# A nanobody against a Pseudomonas YCII-related protein

The binder covers a surface where a helical stretch lies beside a strand, with nonpolar side chains set among several acidic ones. This surface belongs to a YCII-related domain-containing protein from Pseudomonas, and the binder is a nanobody that meets it with three loops, CDR1, CDR2 and CDR3.

Target sequence: MLYAITLTYIESSDAINAVLDTHKNWLAHHLSTERILCAGPLAHGGGGFILAHAATLSEIEEMLADDPFVAEGLVRTDILAIQPALRATNFPGDWAEGAKPIAPGQG

Starting nanobody: DVQLQESGGGLVQAGGSLRLSCAASGSISRFFMVGWWRQAPGKEREFVARISRSGKIKLADSVKGRFTISIDSAENTLALQMNRLKPEDTAVYYCFANRANSYWGQGTQVTVSS

In silico complex, binder last:
Amino acid sequence: MLYAITLTYIESSDAINAVLDTHKNWLAHHLSTERILCAGPLAHGGGGFILAHAATLSEIEEMLADDPFVAEGLVRTDILAIQPALRATNFPGDWAEGAKPIAPGQG
Amino acid sequence: DVQLQESGGGLVQAGGSLRLSCAASGSISRFFMVGWWRQAPGKEREFVARISRSGKIKLADSVKGRFTISIDSAENTLALQMNRLKPEDTAVYYCFANRANSYWGQGTQVTVSS
């Protein structure tokens, strides 16, 4: 399953910035293990977004419990579970198990 | 589905105390964060207090030193002890919990008379 995760800031910029480097290290770890696919700040501000994959929601919740932003109570989390049906051929198949690949230029 | 139910609101004179409780349909310990927000008539809902899963407590500046937030694991309830109440504390108080989604209770009225 894919999981779309929104982290909404509920504290001041100063509180967020004080923990930001530790949060980035947590992200880097889960990117290196390929649990997290990509992450970044929301374009409109006020939080961040994480795309991750796991067999269960509990695995995602365990990962998030160790995020310094979550542990310090700096964010509200919102999670959408997605069962992928279609994928681009360059999107890793292991991250969209069961999804039908669609090649560029297939008509 | 998670259900949150507040209790303990009422009318109290300025300087008095009230204790709010919030019962959850599931274990409170499973949430990343639980807390209290309040809404006065004609105003936006505002943060009062929260506890993170790691036990970190945050209180709004306006209630520091007067309010205490706690979890009673034996009763599976979130509590807000409100001391030295002021008329400006008058509001509907909402229990809040977050994990994969955000959940709100229906609210309990607190009215502080001068």
């Amino acid at each position: 399953m894919l999981y779309a995760i929104t982290l909404t800031y509920i504290e001041s910029s100063d509180a967020i910035n004080a923990v930001l480097d530790t949060h980035k290290n947590w992200l880097a770890h889960h990117l290196s293990t390929e649990r997290i696919l990509c992450a970044g700040p929301l374009a409109h501000g006020g939080g961040g977004f994480i795309l991750a994959h796991a067999a269960t929601l509990s695995e995602i919740e365990e990962m998030l419990a160790d995020d310094p932003f979550v542990a310090e109570g700096l964010v509200r989390t919102d999670i959408l579970a997605i069962q992928p049906a279609l994928r681009a051929t360059n999107f890793p198949g292991d991250w969209a198990e069961g999804a039908k690949p669609i090649a560029p230029g297939q008509g | 589905d998670v259900q949150l139910q507040e209790s303990g609101g009422g009318l109290v004179q300025a300087g008095g105390s009230l204790r709010l409780s919030c019962a959850a349909s599931g274990s409170i310990s499973r949430f990343f964060m639980v807390g209290w927000w309040r809404q006065a008539p004609g105003k936006e809902r505002e943060f009062v207090a929260r506890i993170s899963r790691s036990g970190k407590i945050k209180l709004a500046d306006s209630v520091k030193g007067r309010f205490t937030i706690s979890i009673d694991s034996a009763e599976n309830t979130l509590a807000l002890q409100m001391n030295r109440l002021k008329p400006e504390d008058t509001a509907v108080y909402y229990c809040f919990a977050n994990r994969a989604n955000s959940y709100w209770g229906q609210g309990t009225q607190v009215t502080v008379s001068s």

All structures and binding outcomes here are computer predictions, not measurements. Residues are numbered sequentially along each chain, not by an antibody scheme. Each step makes its substitutions in the running best binder, initially the starting nanobody.

## CDR1 and CDR3 along the helix and strand

Step 1. What is your verdict on F to H at position 32 with N to Q at position 101: a help, a hindrance, or neither for binding?

Prediction: A large hindrance. Binder F32 lies against target E61, L64, A65, V70 and T77, while binder N101 only grazes the strand. A more polar ring may suit that largely nonpolar patch poorly, but the variant cannot be placed reliably, and neither substitution is tested alone.

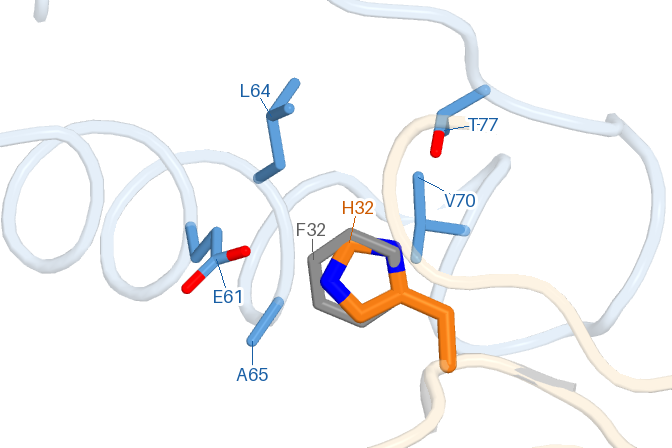
F to H at position 32, overlaid on the earlier pose, with the old side chain gray, the new one orange, and target E61, L64, A65, V70 and T77 blue. These views use one predicted model apiece and draw its polar contacts as dashes; the discussion ignores those that don't recur across predictions.

Step 2. If you try S to L at position 102, what outcome for binding do you anticipate?

Prediction: A decline. Binder S102 brushes target R76 and D78. Leucine may be a poor neighbor for these charges, though the variant's pose is too uncertain to tell.

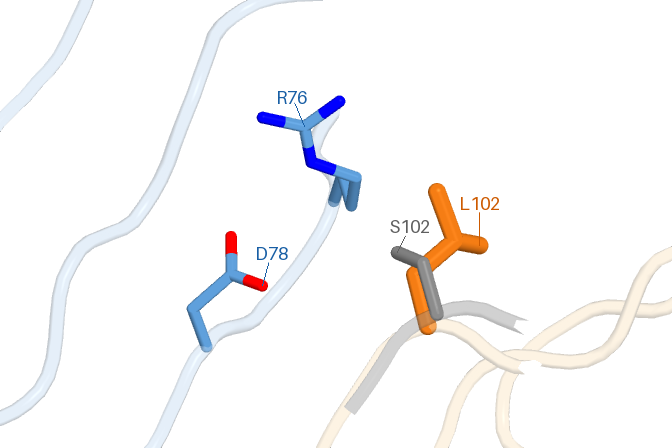
S to L at position 102, with target R76 and D78.

Step 3. Is A to L at position 100 worth pursuing for binding?

Prediction: Yes, it binds better and becomes the running best. Alanine touches only target I79, whereas leucine also reaches L57 and E61, and its backbone hydrogen-bonds to T77 and D78. The longer side chain seems to fill space between helix and strand.

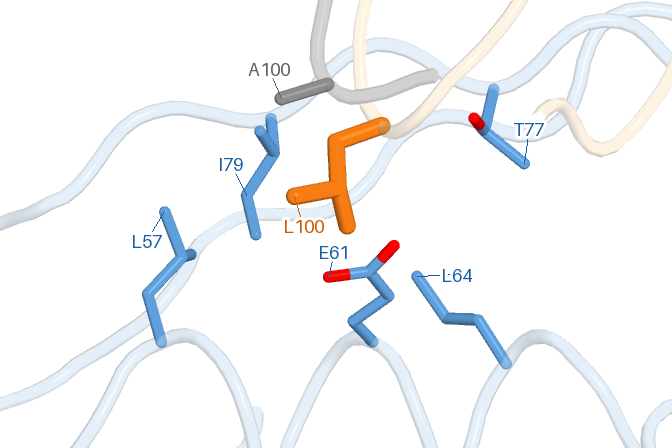
A to L at position 100, with target L57, E61 and I79.

Step 4. With K to I at position 56 and L to I at position 100, does the variant bind less or more avidly than the running best?

Prediction: Far less avidly. No dependable pose emerges. Isoleucine cannot replace binder K56's salt bridge to target E72, and its branching near the backbone may fit position 100 badly. Either could be responsible.

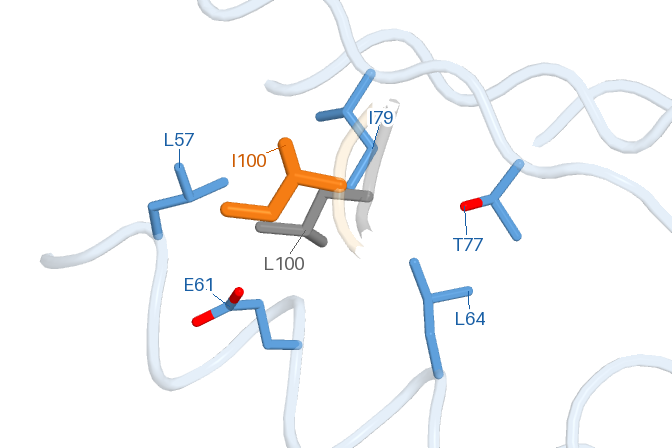
L to I at position 100, with target L57, E61 and I79.

## CDR2 around target E72

Step 5. Is S to A at position 52 with K to R at position 56 a help, a hindrance, or neither?

Prediction: A help, and both substitutions carry forward. Position 52 trades a hydrogen bond to the backbone of target A71 for packing against E72, while position 56 loses its salt bridge to E72. Binder S54 gains a backbone hydrogen bond with target A71, so the loop may sit more snugly.

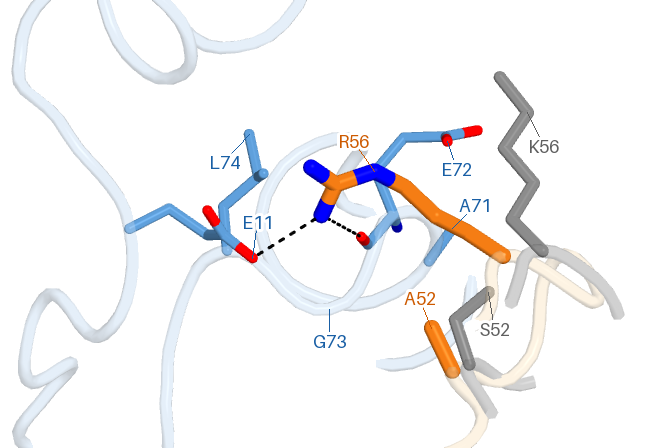
S to A at position 52 and K to R at position 56, with target E11, A71 and E72.

## CDR3 between target T77 and E61

Step 6. What do you expect for binding from N to F at position 98?

Prediction: A steep decline. Binder N98 rests against target R76 and hydrogen-bonds to both the backbone and side chain of T77. Phenylalanine's bulky ring cannot make those bonds, a plausible cause, although the variant's placement is unresolved.

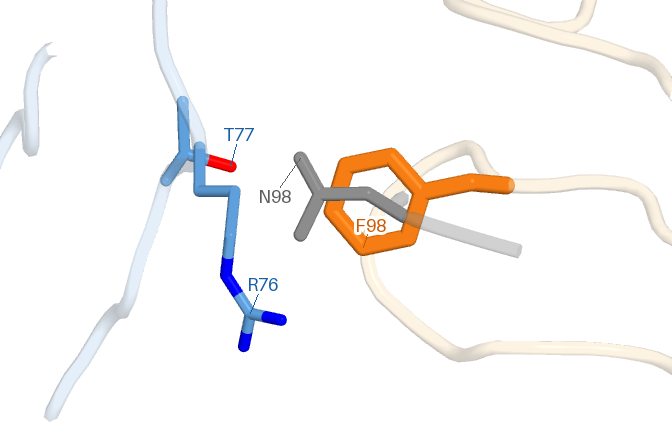
N to F at position 98, with target R76 and T77.

Step 7. Is R to H at position 99 worth pursuing?

Prediction: Yes, it binds far better and becomes the running best. Both residues lie against target E61, but histidine replaces the salt bridge with a hydrogen bond. The compact ring may be easier to hold in place than flexible arginine, though the contacts alone do not explain so large a gain.

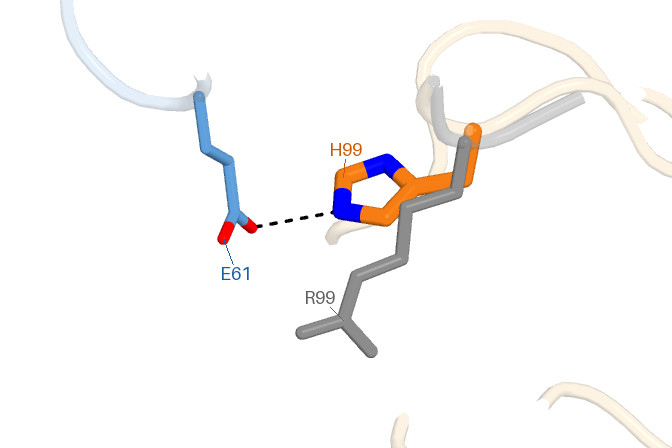
R to H at position 99, with target E61.

Step 8. Does L to R at position 100 make the nanobody bind less or more avidly?

Prediction: Far less avidly. Arginine keeps leucine's contacts and even adds a salt bridge to target E61. The cost may lie in placing a charge against nonpolar target L57 and I79, or in CDR2, where several contacts rearrange.

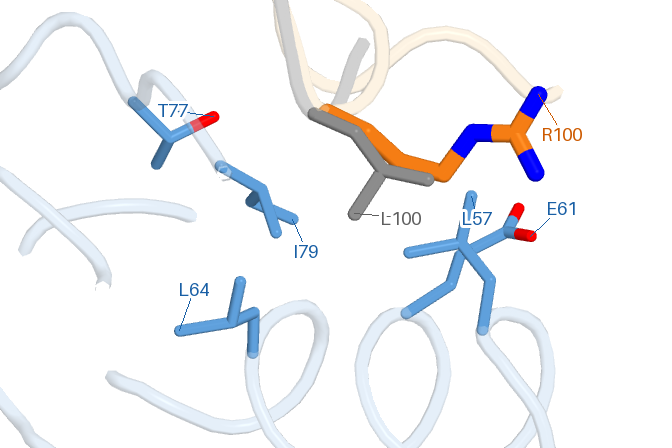
L to R at position 100, with target L57, E61 and I79.

## The helical patch and its borders

Step 9. How do you judge F to Q at position 32: a help, a hindrance, or neither?

Prediction: A major hindrance. Glutamine still touches target V70 and hydrogen-bonds to T77, but gives up L64 and A65. Binder S54 also loses its bonds to target A71. One new hydrogen bond apparently cannot replace the ring's broad packing.

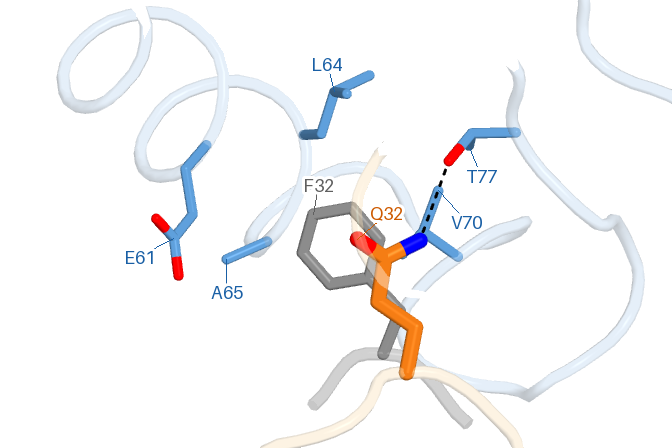
F to Q at position 32, with target L64, A65, V70 and T77.

Step 10. If you combine S to N at position 54 with L to E at position 100, what do you anticipate?

Prediction: A large decline. Glutamate loses contact with target L57 and brings a negative charge near E61, which probably repels it. Asparagine keeps one hydrogen bond to target A71 but drops serine's contacts with E72, so both substitutions may contribute.

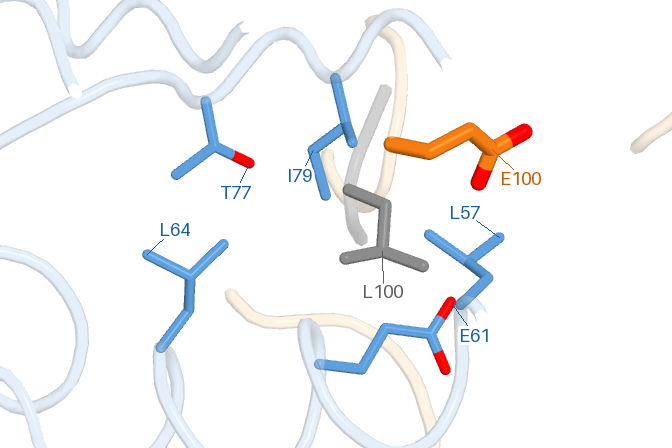
L to E at position 100, with target L57, E61 and I79.

Step 11. Is A to S at position 52 worth taking further?

Prediction: No, it binds worse. Serine regains its hydrogen bond to target A71 and still touches E72, but binder R56 loses a salt bridge it now makes with target E11. This lone reversal suggests that alanine contributes to the gain in step 5.

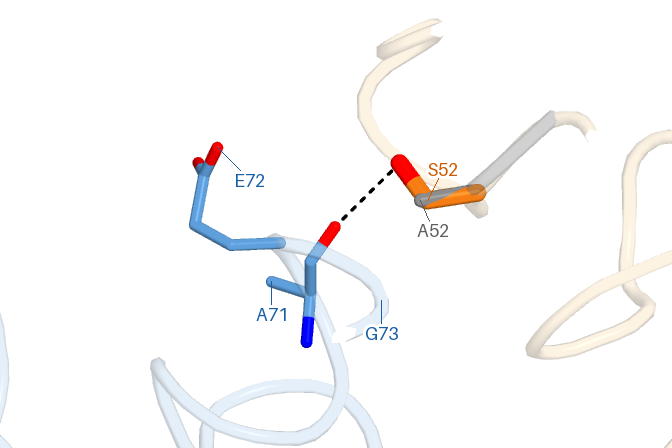
A to S at position 52, with target A71, E72 and G73.

## The strand around target R76

Step 12. With N to E at position 98, does the variant bind less or more avidly than the running best?

Prediction: Much less avidly. Glutamate retains a hydrogen bond to the backbone of target T77, but loses the bond to its side chain and the packing against R76. No salt bridge to R76 appears. Asparagine's shorter reach and neutral amide seem better matched here.

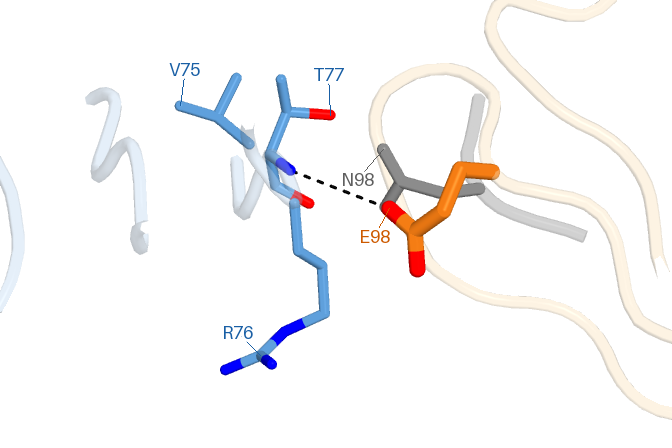
N to E at position 98, with target V75, R76 and T77.

Step 13. What is your verdict on F to L at position 31 with S to D at position 102?

Prediction: A help, and both join the running best. Where serine only skims the strand, aspartate forms a salt bridge with target R76, despite the like charge of nearby D78. Neither residue at position 31 touches the target consistently. The bridge is thus a plausible explanation, but the two effects are not separated.

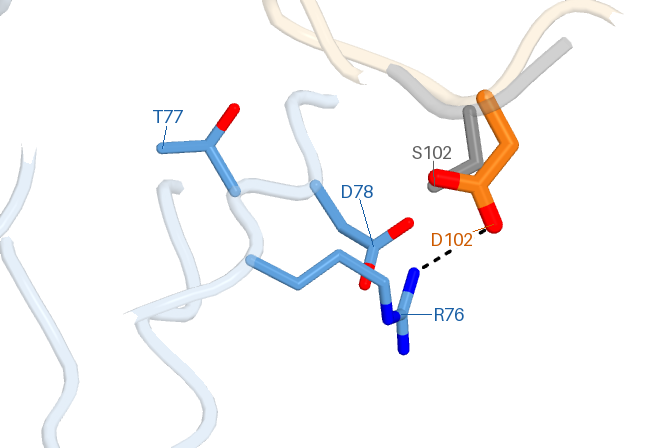
S to D at position 102, with target R76, T77 and D78.

## The nonpolar surface and its acidic neighbors

Step 14. What outcome do you anticipate from F to V at position 32?

Prediction: A sharp decline. Valine reaches only target V70, leaving behind E61, L64, A65 and T77. Together with step 9, this suggests that the position needs size as well as nonpolar character.

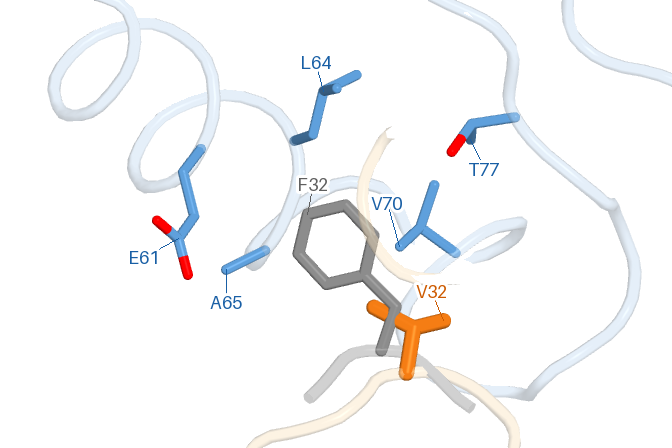
F to V at position 32, with target L64, A65, V70 and T77.

Step 15. Is H to R at position 99 with L to S at position 100 worth pursuing?

Prediction: No, it binds worse. Arginine restores its salt bridge to target E61, while binder R30 loses one to the same residue. Serine still touches target L57 and I79 but lacks leucine's contact with E61 and backbone bonds to T77 and D78. Either substitution could account for the decline.

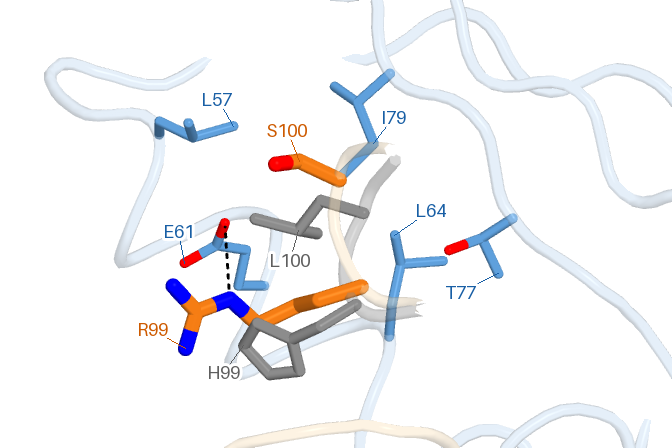
H to R at position 99 and L to S at position 100, with target L57, E61 and I79.

Step 16. After K to S at position 58, does the nanobody bind less or more avidly?

Prediction: About equally avidly, and the running best keeps lysine. A hydrogen bond replaces the salt bridge to target E11. Binder R50 and R56 also pair with that glutamate, which may make this charge dispensable.

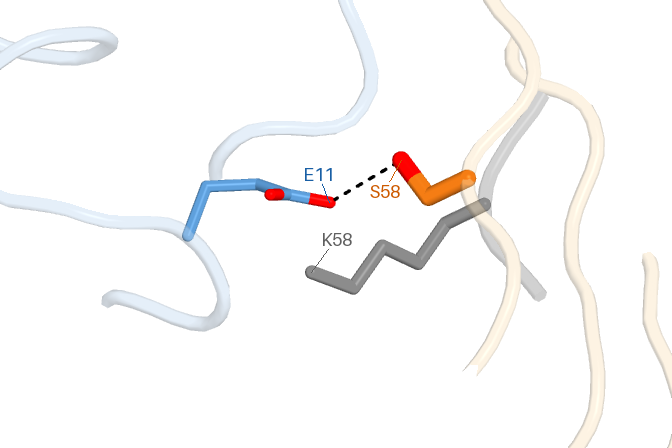
K to S at position 58, with target E11.

Step 17. Is L to A at position 100 a help, a hindrance, or neither?

Prediction: A hindrance. Alanine preserves the backbone bonds to the strand and the contact with target I79, but no longer reaches L57 or E61. Binder R30 and H99 also lose hold of target E61, so leucine may help position its neighbors.

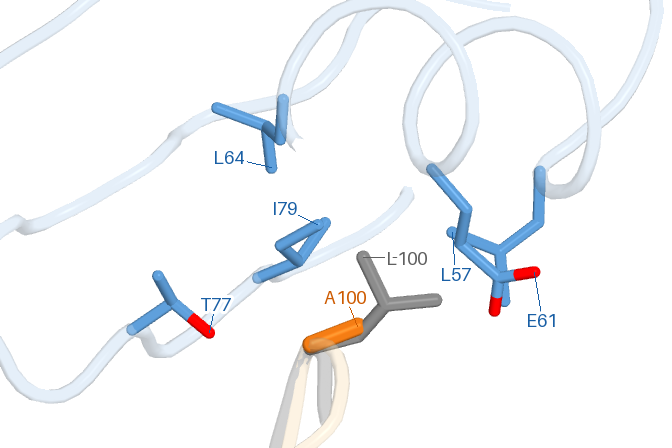
L to A at position 100, with target L57, E61 and I79.

Step 18. If you try H to R at position 99 with N to R at position 101, what do you expect?

Prediction: A large decline. Position 99 again swaps its hydrogen bond with target E61 for a salt bridge. Position 101 loses its bond to the backbone of target I79 and only grazes T77 and D78. Step 7 suggests that losing histidine is costly, but the share due to position 101 is unknown.

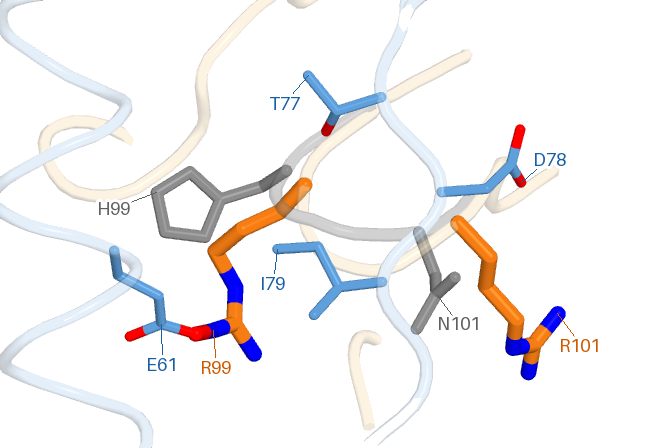
H to R at position 99 and N to R at position 101, with target E61, T77, D78 and I79.

## The whole interface

The best design overall comes from step 13 and is predicted to bind far better than the start, with a confidently modelled interface. Its new residues are L31, A52, R56, H99, L100 and D102.

Final nanobody: DVQLQESGGGLVQAGGSLRLSCAASGSISRLFMVGWWRQAPGKEREFVARIARSGRIKLADSVKGRFTISIDSAENTLALQMNRLKPEDTAVYYCFANHLNDYWGQGTQVTVSS

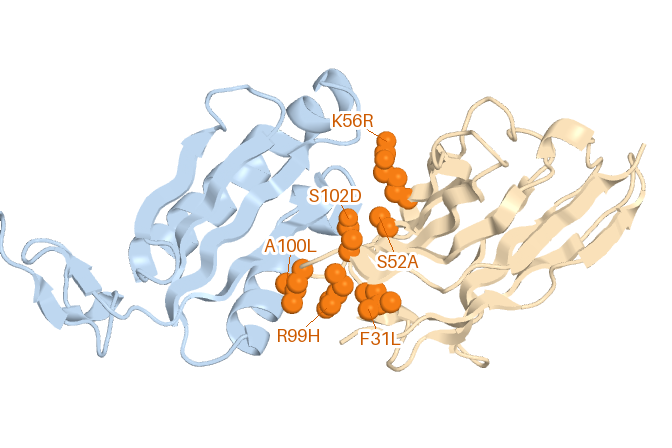
The final complex, with the target pale blue, the binder pale orange, and side chains that differ from the start as orange spheres.

The predictions favor two nonpolar anchors on the binder: a broad phenylalanine ring at position 32 over target L64, A65 and V70, and leucine at 100 between target L57 and I79. Beside them, they favor asparagine at 98 to hydrogen-bond with target T77, and histidine at 99 to meet target E61.

In CDR2, the favored arrangement is alanine at 52, serine at 54 beside target A71 and E72, and positive charges around target E11, although the one at 58 appears optional. Aspartate at 102 facing target R76 looks useful, but its support comes from a paired substitution.

The predictions argue against smaller or polar residues at 32, an aromatic or acidic residue at 98, a charged or very small residue at 100, and leucine at 102. They also discourage arginine at 99 or 100: on this surface, fit appears to matter more than an extra salt bridge to target E61.